The target is an ABM domain-containing protein from Gordonia amarae: MSPDLAVSAVQELAQLTIVPGSAGEFEAAFGKVLPALRSASGCLGAELLRSVDVPDTYVLRVDWARLEDHTEHFPASEAGQQVFEVLKSYCAGPPHVIHVATAGVNG

The starting binder is a nanobody (VHH): QVQLQESGGGLVQAGGSLRLSCAASGSIASFDMMGWYRQAPGKQRELVAAIVGEDRIAYANSVKGRFTISRDNAANTVYLQMNSLKPEDTAVYYCNVARWLTINTRKQYWGQGTQVTVSS

The predicted pose of the binder on its target:
């Protein structure tokens, strides 16, 4: 019996499109709120990834202990509001978000 | 709820100027983003200029230095001053305003568009 079967960790993949010409300012602003995101309840890690082939496009990758930590608790938290203020100031539209878990084929 | 009407398009020779106006049927002061997009035949719609958040202004690289976006909240109107026009600027220009409802949801409104044609 595996002792770790109860873990419900998921990974948020949020594609972010920012308004043109704002990449440097966005990265600086997001860097200021990244510690708060990493300290948010249920956050196991977070990383902002820059697209190398689509201009003005990023993926925010966040590991959550449970889906609800992102979808319910984070938006209501102080950290969630800090992140939202940055996204509101720089994004051209809503993030495109999916939540994934490791597929069994990746052995 | 909010209706947008563009005006000021037309035919102009290369090097000329046009000023587009976008009149809103209600207050624009509450929107988080307002701007102009354009779509040329056979191309995808692209952002031309936007006012984002409190006072951040962004321009597409192809128009920077030639176009100026501005707004008049008292008149509920957004403007695009287009100088040094080139044939490549030929497109239908659309006004857009948007407000964030949640991090995942943005309410936005579009005008019907105004044609700008730049002859060589």
């Amino acid at each position: 019996m595996s002792p770790d079967l109860a873990v419900s960790a998921v990974q948020e993949l949020a594609q972010l499109t920012i308004v043109p010409g704002s990449a440097g300012e966005f990265e600086a602003a997001f860097g200021k709120v990244l510690p708060a995101l990493r300290s948010a309840s249920g956050c196991l890690g977070a990383e902002l990834l820059r697209s190398v082939d689509v201009p003005d496009t990023y993926v925010l990758r966040v590991d959550w202990a449970r889906l609800e930590d992102h979808t319910e608790h984070f938006p209501a938290s102080e950290a969630g509001q800090q992140v939202f203020e940055v996204l509101k100031s720089y994004c051209a539209g809503p993030p495109h978000v999916i939540h994934v878990a490791t597929a069994g084929v990746n052995g | 709820q909010v209706q947008l009407q563009e005006s000021g398009g037309g035919l102009v020779q290369a090097g000329g100027s046009l000023r587009l106006s976008c009149a809103a049927s209600g207050s624009i002061a509450s929107f988080d983003m307002m701007g102009w997009y354009r779509q040329a035949p056979g191309k995808q719609r692209e952002l031309v200029a936007a006012i984002v958040g409190e006072d951040r202004i962004a321009y597409a690289n192809s128009v920077k230095g030639r176009f100026t976006i501005s707004r008049d909240n008292a008149a509920n109107t957004v403007y695009l001053q287009m100088n040094s026009l080139k044939p490549e600027d030929t497109a239908v220009y659309y006004c857009n305003v948007a407000r964030w409802l949640t991090i995942n949801t943005r309410k936005q409104y579009w005008g019907q568009g105004t044609q700008v044609t730049v002859s060589s």

The site spans a helical surface around the target's Phe84 and Lys88, a loop from Cys91 to Pro95, and a patch around Val19, Glu25 and Tyr90. The nanobody's CDR3 loop lays Trp100 across the first two, while CDR2 covers the patch. Numbering runs sequentially along each chain and follows no antibody scheme. All structures and outcomes here are computed predictions, not measurements. Each variant is built on the template, the best design so far, which is initially the starting nanobody.

## Arg56Met

Predicted engagement of the target wanes with Arg56Met. In CDR2, Arg56 forms a salt bridge with the target's Glu25 and hydrogen bonds to Tyr90 and the Ser89 backbone. Methionine has no comparable polar group, which may explain the loss, although the variant cannot be placed reliably enough to read its contacts.

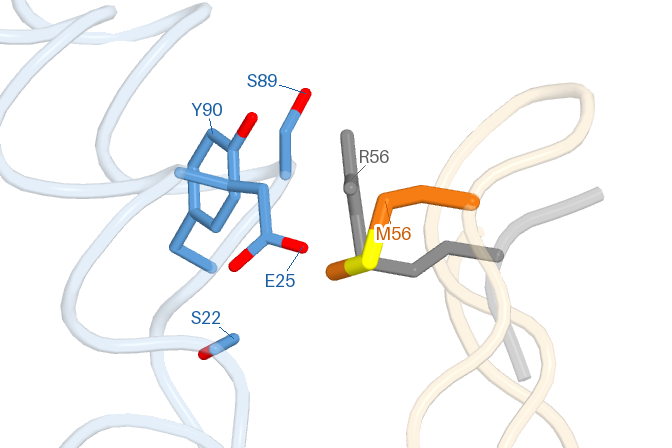
Arg56Met, with the old side chain in gray, the new one in orange, and the target's Ser22, Glu25, Ser89 and Tyr90 in blue. These views use one predicted model apiece and draw its polar contacts as dashes; only those that persist from model to model count as bonds in the text.

## Asp32Leu

The modelled interface for Asp32Leu is likely worse than the template's. Asp32, in CDR1, rests against the target's Lys88, whereas the leucine variant finds no dependable binding position. An acidic group may suit the neighborhood of that lysine better than a hydrocarbon does.

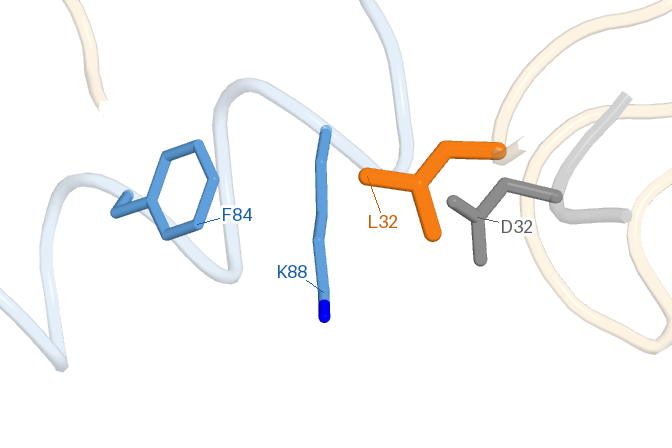
Asp32Leu beside the target's Phe84 and Lys88.

## Asp32Ser, Thr102Asn and Ile103Val

Against the template, the variant combining Asp32Ser, Thr102Asn and Ile103Val ranks lower for predicted binding. Beforehand, Asp32 meets the target's Lys88, while in CDR3 Thr102 grazes Phe84 and Ile103 contacts Phe84 and Leu87. The variant removes a charge and shortens a hydrophobic side chain, but its placement is uncertain and no single substitution can be blamed.

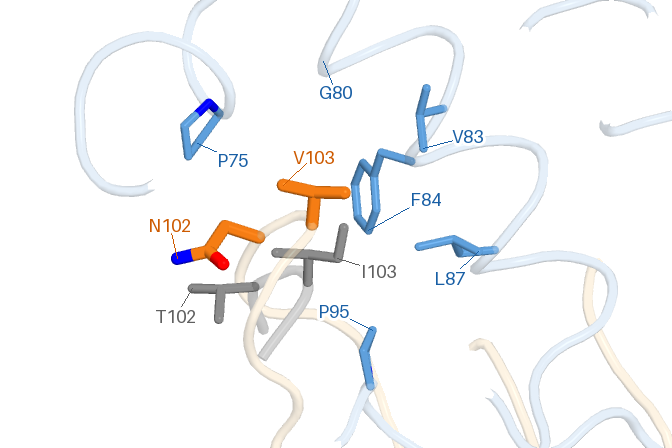
Ile103Val and Thr102Asn near the target's Val83, Phe84 and Leu87.

## Trp100Phe and Ile103Pro

With Trp100Phe and Ile103Pro together, engagement is expected to weaken. The binder's Trp100 spans the target's Phe84, Lys88, Cys91, Gly93, Pro94 and Pro95, and Ile103 adds packing on Phe84 and Leu87. Phenylalanine offers a smaller ring, and proline constrains the loop backbone. Either could matter, and no trustworthy pose emerges to distinguish them.

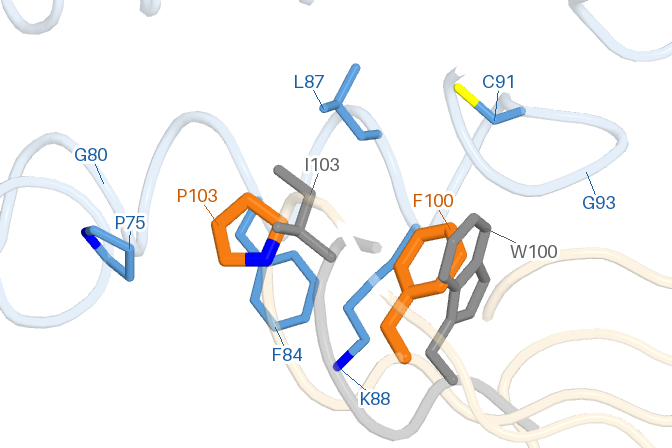
Trp100Phe and Ile103Pro with the target's Phe84, Leu87, Lys88 and Cys91.

## Thr105Val

The computed interface for Thr105Val is about as good as the template's. Neither side chain at this CDR3 position keeps a steady hold on the target, so exchanging a hydroxyl for a methyl plausibly matters little. The binder's neighboring Arg106 gains contact with the target's Gly93, to no evident benefit. Thr105 stays.

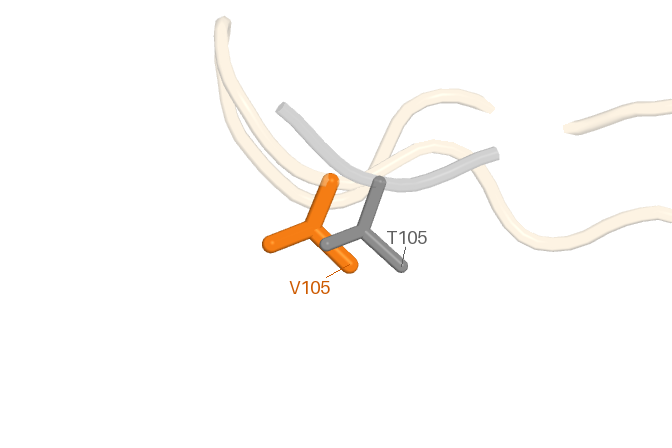
Thr105Val, with no target residue close enough to be drawn.

## Arg56Trp

Compared with the template, Arg56Trp ranks lower for predicted binding. The variant has no reliable pose. A bulky, neutral indole probably cannot reproduce arginine's polar contacts with the target's Glu25, Ser89 and Tyr90, so the starting sequence remains the template.

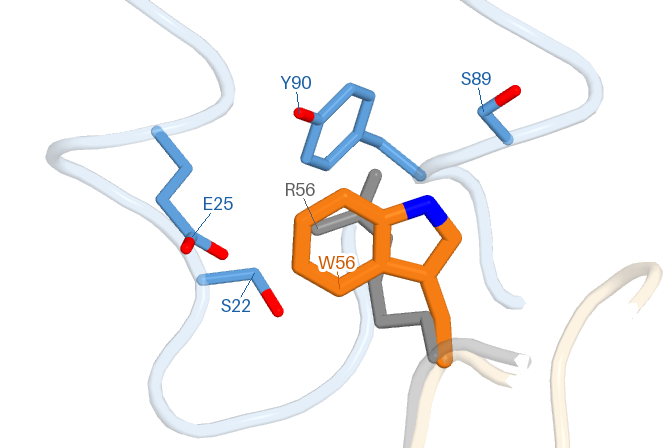
Arg56Trp laid onto the earlier design's pose, beside the target's Ser22, Glu25, Ser89 and Tyr90.

## Val52Leu

Predicted engagement intensifies with Val52Leu. Valine at this CDR2 position touches the target's Val19 and Ser89, and leucine keeps both while also reaching Tyr90. The binder's framework residue Leu47 gains contact with Val19 too. The extra carbon seems to fill out this hydrophobic patch, and Leu52 enters the template.

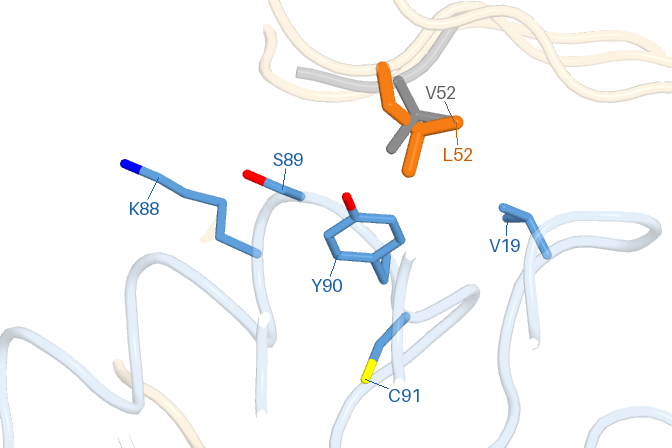
Val52Leu among the target's Val19, Ser89 and Tyr90.

## Ile103Met

The modelled interface for Ile103Met is likely better than the template's. Isoleucine contacts the target's Phe84 and Leu87. Methionine keeps Phe84 and trades Leu87 for Phe74 and Pro75, suggesting that a longer, flexible side chain reaches more of this nonpolar surface.

Elsewhere, the binder's Arg56 exchanges its hydrogen bond to the target's Ser89 backbone for packing, and the binder's Glu54 approaches the target's like-charged Glu85. Met103 is carried forward despite these possible costs.

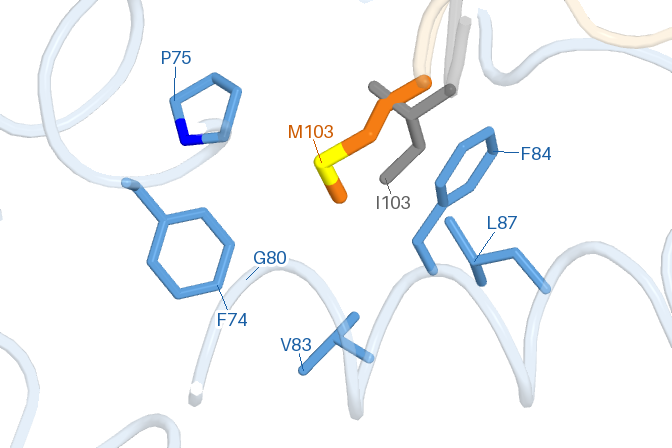
Ile103Met with the target's Phe74, Pro75, Phe84 and Leu87.

## Met103Val

Set against the template, Met103Val ranks lower for predicted binding. Valine retains the target's Phe84 but loses Phe74 and Pro75, supporting the idea that reach matters here. The binder's Glu54 no longer sits close to the target's Glu85, but any relief from repulsion appears insufficient. Met103 stays.

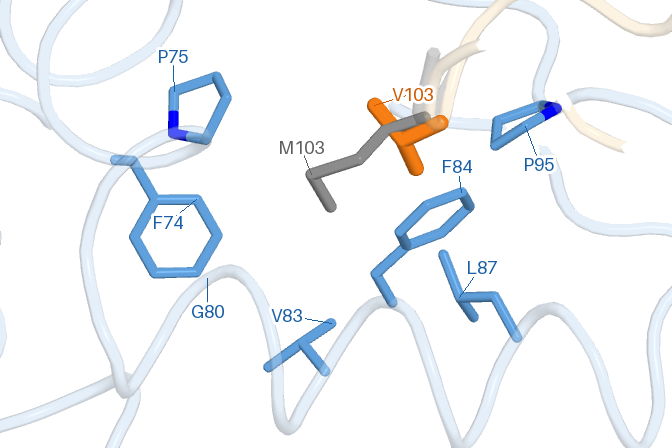
Met103Val near the target's Phe74, Pro75 and Phe84.

## Leu52Phe and Trp100Ile

With Leu52Phe and Trp100Ile, predicted engagement falls sharply. The variant cannot be positioned with confidence. Isoleucine lacks the broad ring that bridges the target's helix and loop, while phenylalanine may crowd the space leucine occupies against Val19, Ser89 and Tyr90. Both variants lacking Trp100 fare worse, but each carries a second substitution, so its importance remains an inference.

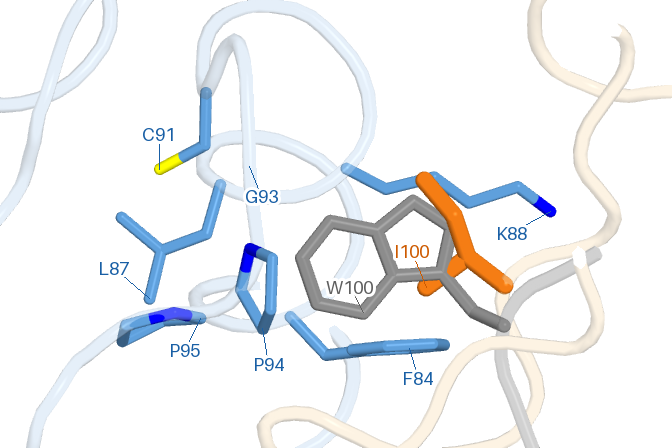
Trp100Ile with the target's Phe84, Lys88, Cys91, Pro94 and Pro95.

## Arg56His

The computed interface for Arg56His is likely better than the template's. In this template, Arg56 hydrogen bonds to the target's Ser22, pairs with Glu25 and lies against Ser89 and Tyr90. Histidine keeps only the Ser22 bond and the Tyr90 packing, and the close approach of the binder's Glu54 to the target's Glu85 disappears.

The salt bridge is therefore dispensable in the prediction. Given the earlier results for methionine and tryptophan, a compact polar side chain may suit this spot best, though the contacts do not fully explain the gain. His56 joins the template.

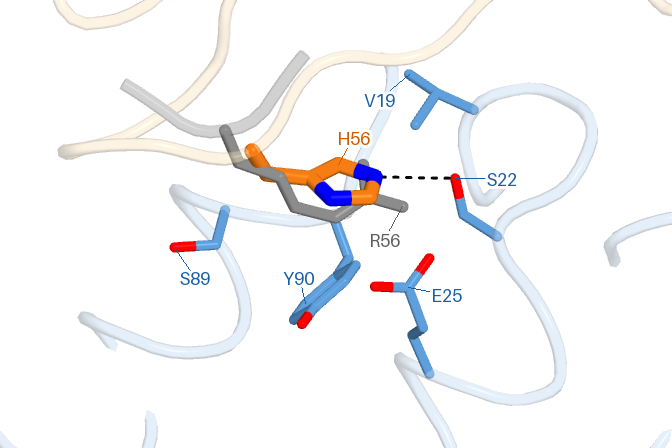
Arg56His beside the target's Ser22, Glu25, Ser89 and Tyr90.

## Asn104Tyr and Arg106Trp

Benchmarked against the template, the variant with Asn104Tyr and Arg106Trp ranks higher for predicted binding. In CDR3, Asn104 only brushes the target's Pro94, Pro95 and Val97, whereas tyrosine lies against His70 and Val97 and hydrogen bonds to His70. Arg106 contacts the target's Pro94 and hydrogen bonds to the Ala92 backbone. Tryptophan gives up that bond but covers Ala92, Gly93 and Pro94.

Flat aromatic rings often sit well on glycine and proline, which may help here. Both substitutions are carried forward, with their separate contributions unresolved.

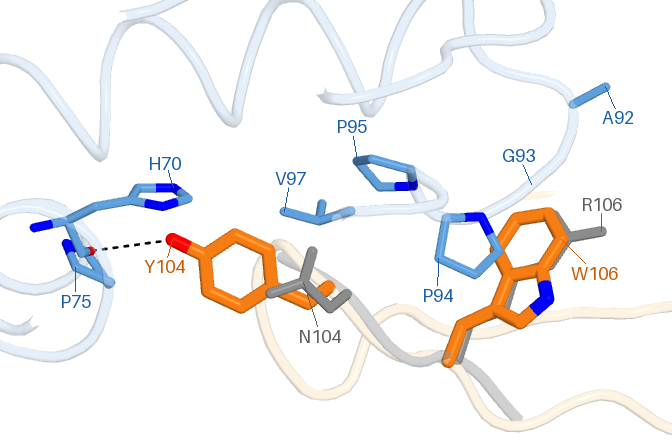
Arg106Trp and Asn104Tyr with the target's His70, Ala92, Gly93, Pro94 and Val97.

## Met33Leu and Met103Tyr

Engagement is predicted to wane with Met33Leu and Met103Tyr. In CDR1, Met33 sits against the target's Ala92, while leucine only skims Cys91 and Ala92. At binder position 103, tyrosine keeps the target's Phe84 but contacts Leu87 and Pro95 in place of Phe74 and Pro75. Either the looser contact or the redirected side chain could be responsible, and both methionines stay.

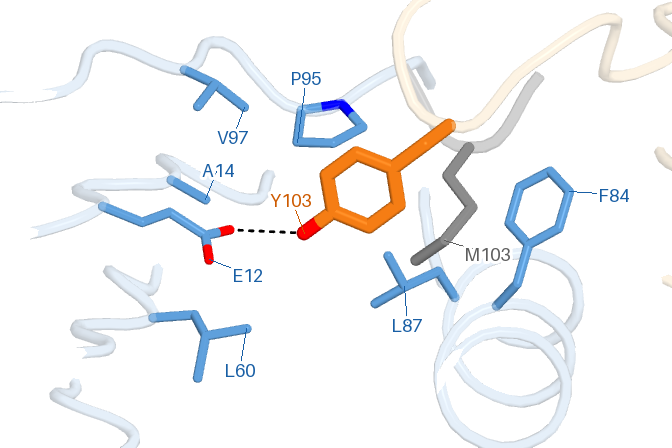
Met103Tyr near the target's Phe84, Leu87, Pro95 and Val97.

## Trp106Val

The modelled interface for Trp106Val is likely worse than the template's. Valine reaches the target's Pro94 but loses Ala92 and Gly93. This single substitution suggests that hydrophobicity alone is insufficient and that the breadth of the ring matters. Trp106 is retained.

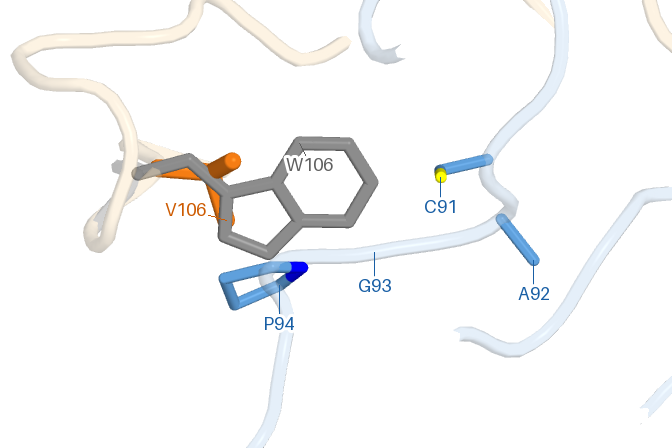
Trp106Val against the target's Cys91, Ala92, Gly93 and Pro94.

## Lys107Arg

Lys107Arg ranks about level with the template for predicted binding. The substitution preserves a positive charge at a CDR3 position where neither residue makes lasting contact with the target. The template keeps Lys107.

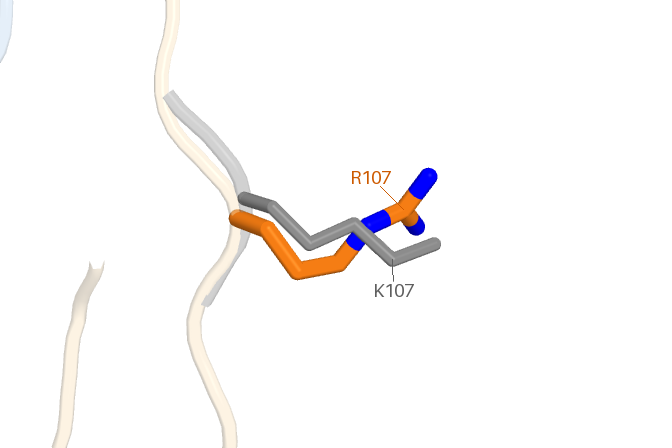
Lys107Arg, with no target residue near enough to show.

## Ile57Arg

Predicted engagement is essentially unchanged by Ile57Arg. Although this CDR2 position adjoins His56, neither side chain consistently touches the target, which probably explains why such a large chemical change is tolerated. Ile57 stays.

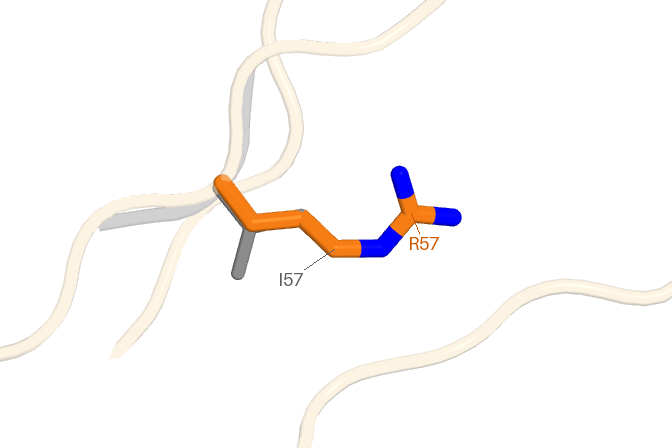
Ile57Arg, with no target residue within drawing range.

## Leu52Val, His56Arg and Tyr104Leu

The computed interface for Leu52Val, His56Arg and Tyr104Leu together is likely worse than the template's. Val52 loses the target's Tyr90. Arg56 regains the Glu25 salt bridge and the Ser89 backbone bond, but lacks histidine's bond to Ser22. Leu104 keeps the target's Val97 and loses His70 entirely. The result agrees with the earlier single substitutions at 52 and 56, but does not isolate the role of Tyr104. None of the three is kept.

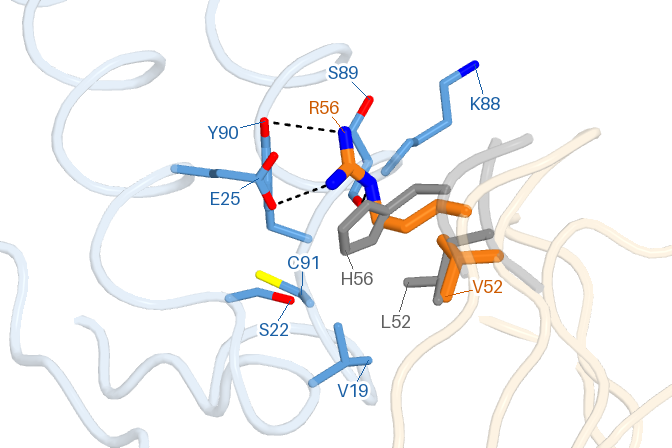
His56Arg and Leu52Val with the target's Val19, Ser22, Glu25, Ser89 and Tyr90.

## Asp32Tyr

Against the template, Asp32Tyr ranks far lower for predicted binding. Asp32 now only grazes the target's Lys88. Tyrosine makes fuller contact with it, while the binder's Met103 loses the target's Pro75. These changes hardly explain so large a drop. As with leucine, losing the negative charge or adding bulk may be costly, and Asp32 stays.

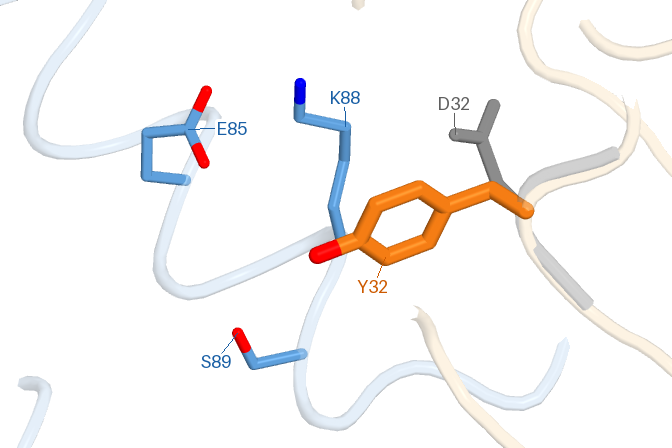
Asp32Tyr beside the target's Glu85, Lys88 and Ser89.

## Met33Phe, Gly53Ser and Thr102Asn

With Met33Phe, Gly53Ser and Thr102Asn, predicted engagement strengthens. Phe33 preserves contact with the target's Ala92, and Asn102, like threonine, just brushes Phe84. The clearest change is in CDR2: Gly53 scarcely meets the target's Lys88, whereas Ser53 rests on it and forms a backbone-to-backbone hydrogen bond.

Serine is less flexible than glycine and may steady the loop, though the gain cannot be assigned to it alone. The binder's Glu54 again approaches the target's Glu85. All three substitutions are carried forward.

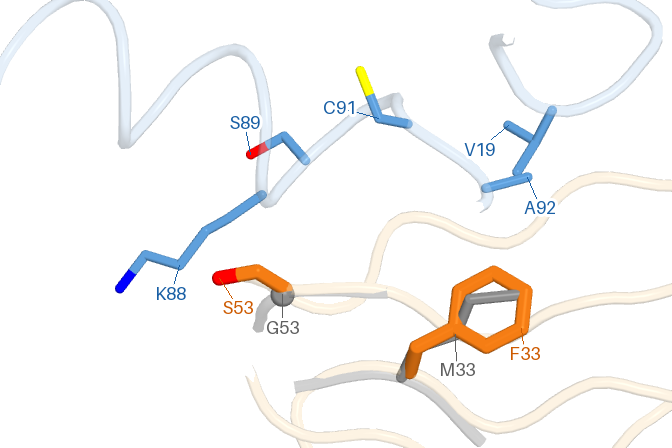
Met33Phe and Gly53Ser near the target's Lys88, Ser89, Cys91 and Ala92.

## The resulting design

The best design overall is: QVQLQESGGGLVQAGGSLRLSCAASGSIASFDFMGWYRQAPGKQRELVAAILSEDHIAYANSVKGRFTISRDNAANTVYLQMNSLKPEDTAVYYCNVARWLNMYTWKQYWGQGTQVTVSS

It carries Met33Phe, Val52Leu, Gly53Ser, Arg56His, Thr102Asn, Ile103Met, Asn104Tyr and Arg106Trp. Its interface is modelled with confidence, and it ranks far above the starting nanobody for predicted binding.

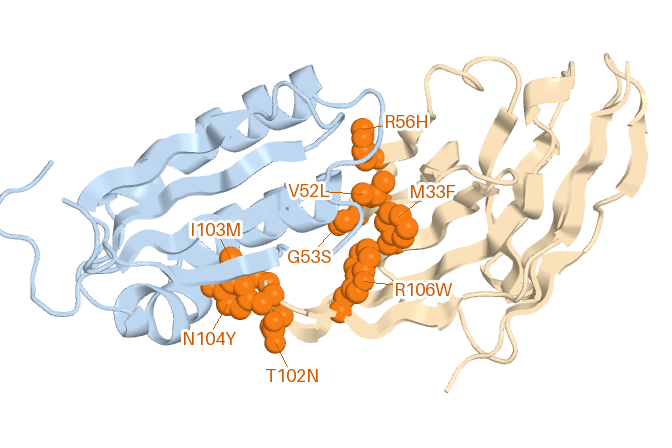
The whole final complex, with the target in pale blue, the binder in pale orange, and side chains that differ from the start as orange spheres.

## What this target wants

The predictions favor broad hydrophobic and aromatic coverage from CDR3. Trp100 bridges the target's helix and loop, and a long, flexible Met103 reaches Phe74 and Pro75 as well as Phe84. A wide ring at binder position 106 covers the target's Ala92 to Pro94, while Tyr104, introduced alongside it, offers both packing and hydrogen bonding to His70.

In CDR2, they favor a medium-sized aliphatic Leu52 against the target's Val19 and Tyr90, and a compact, polar His56 bonded to Ser22. The binder's Leu47 and Ala58 add contact with Val19. Ser53 against the target's Lys88 and CDR1's Phe33 against Ala92 are favored as part of a group with Asn102.

The predictions argue against replacing Asp32 with leucine or tyrosine, putting methionine or tryptophan at 56, shortening 103 or 106, and probably shrinking Trp100. The substitutions tried at binder positions 57, 105 and 107, which lack steady target contact, make little predicted difference.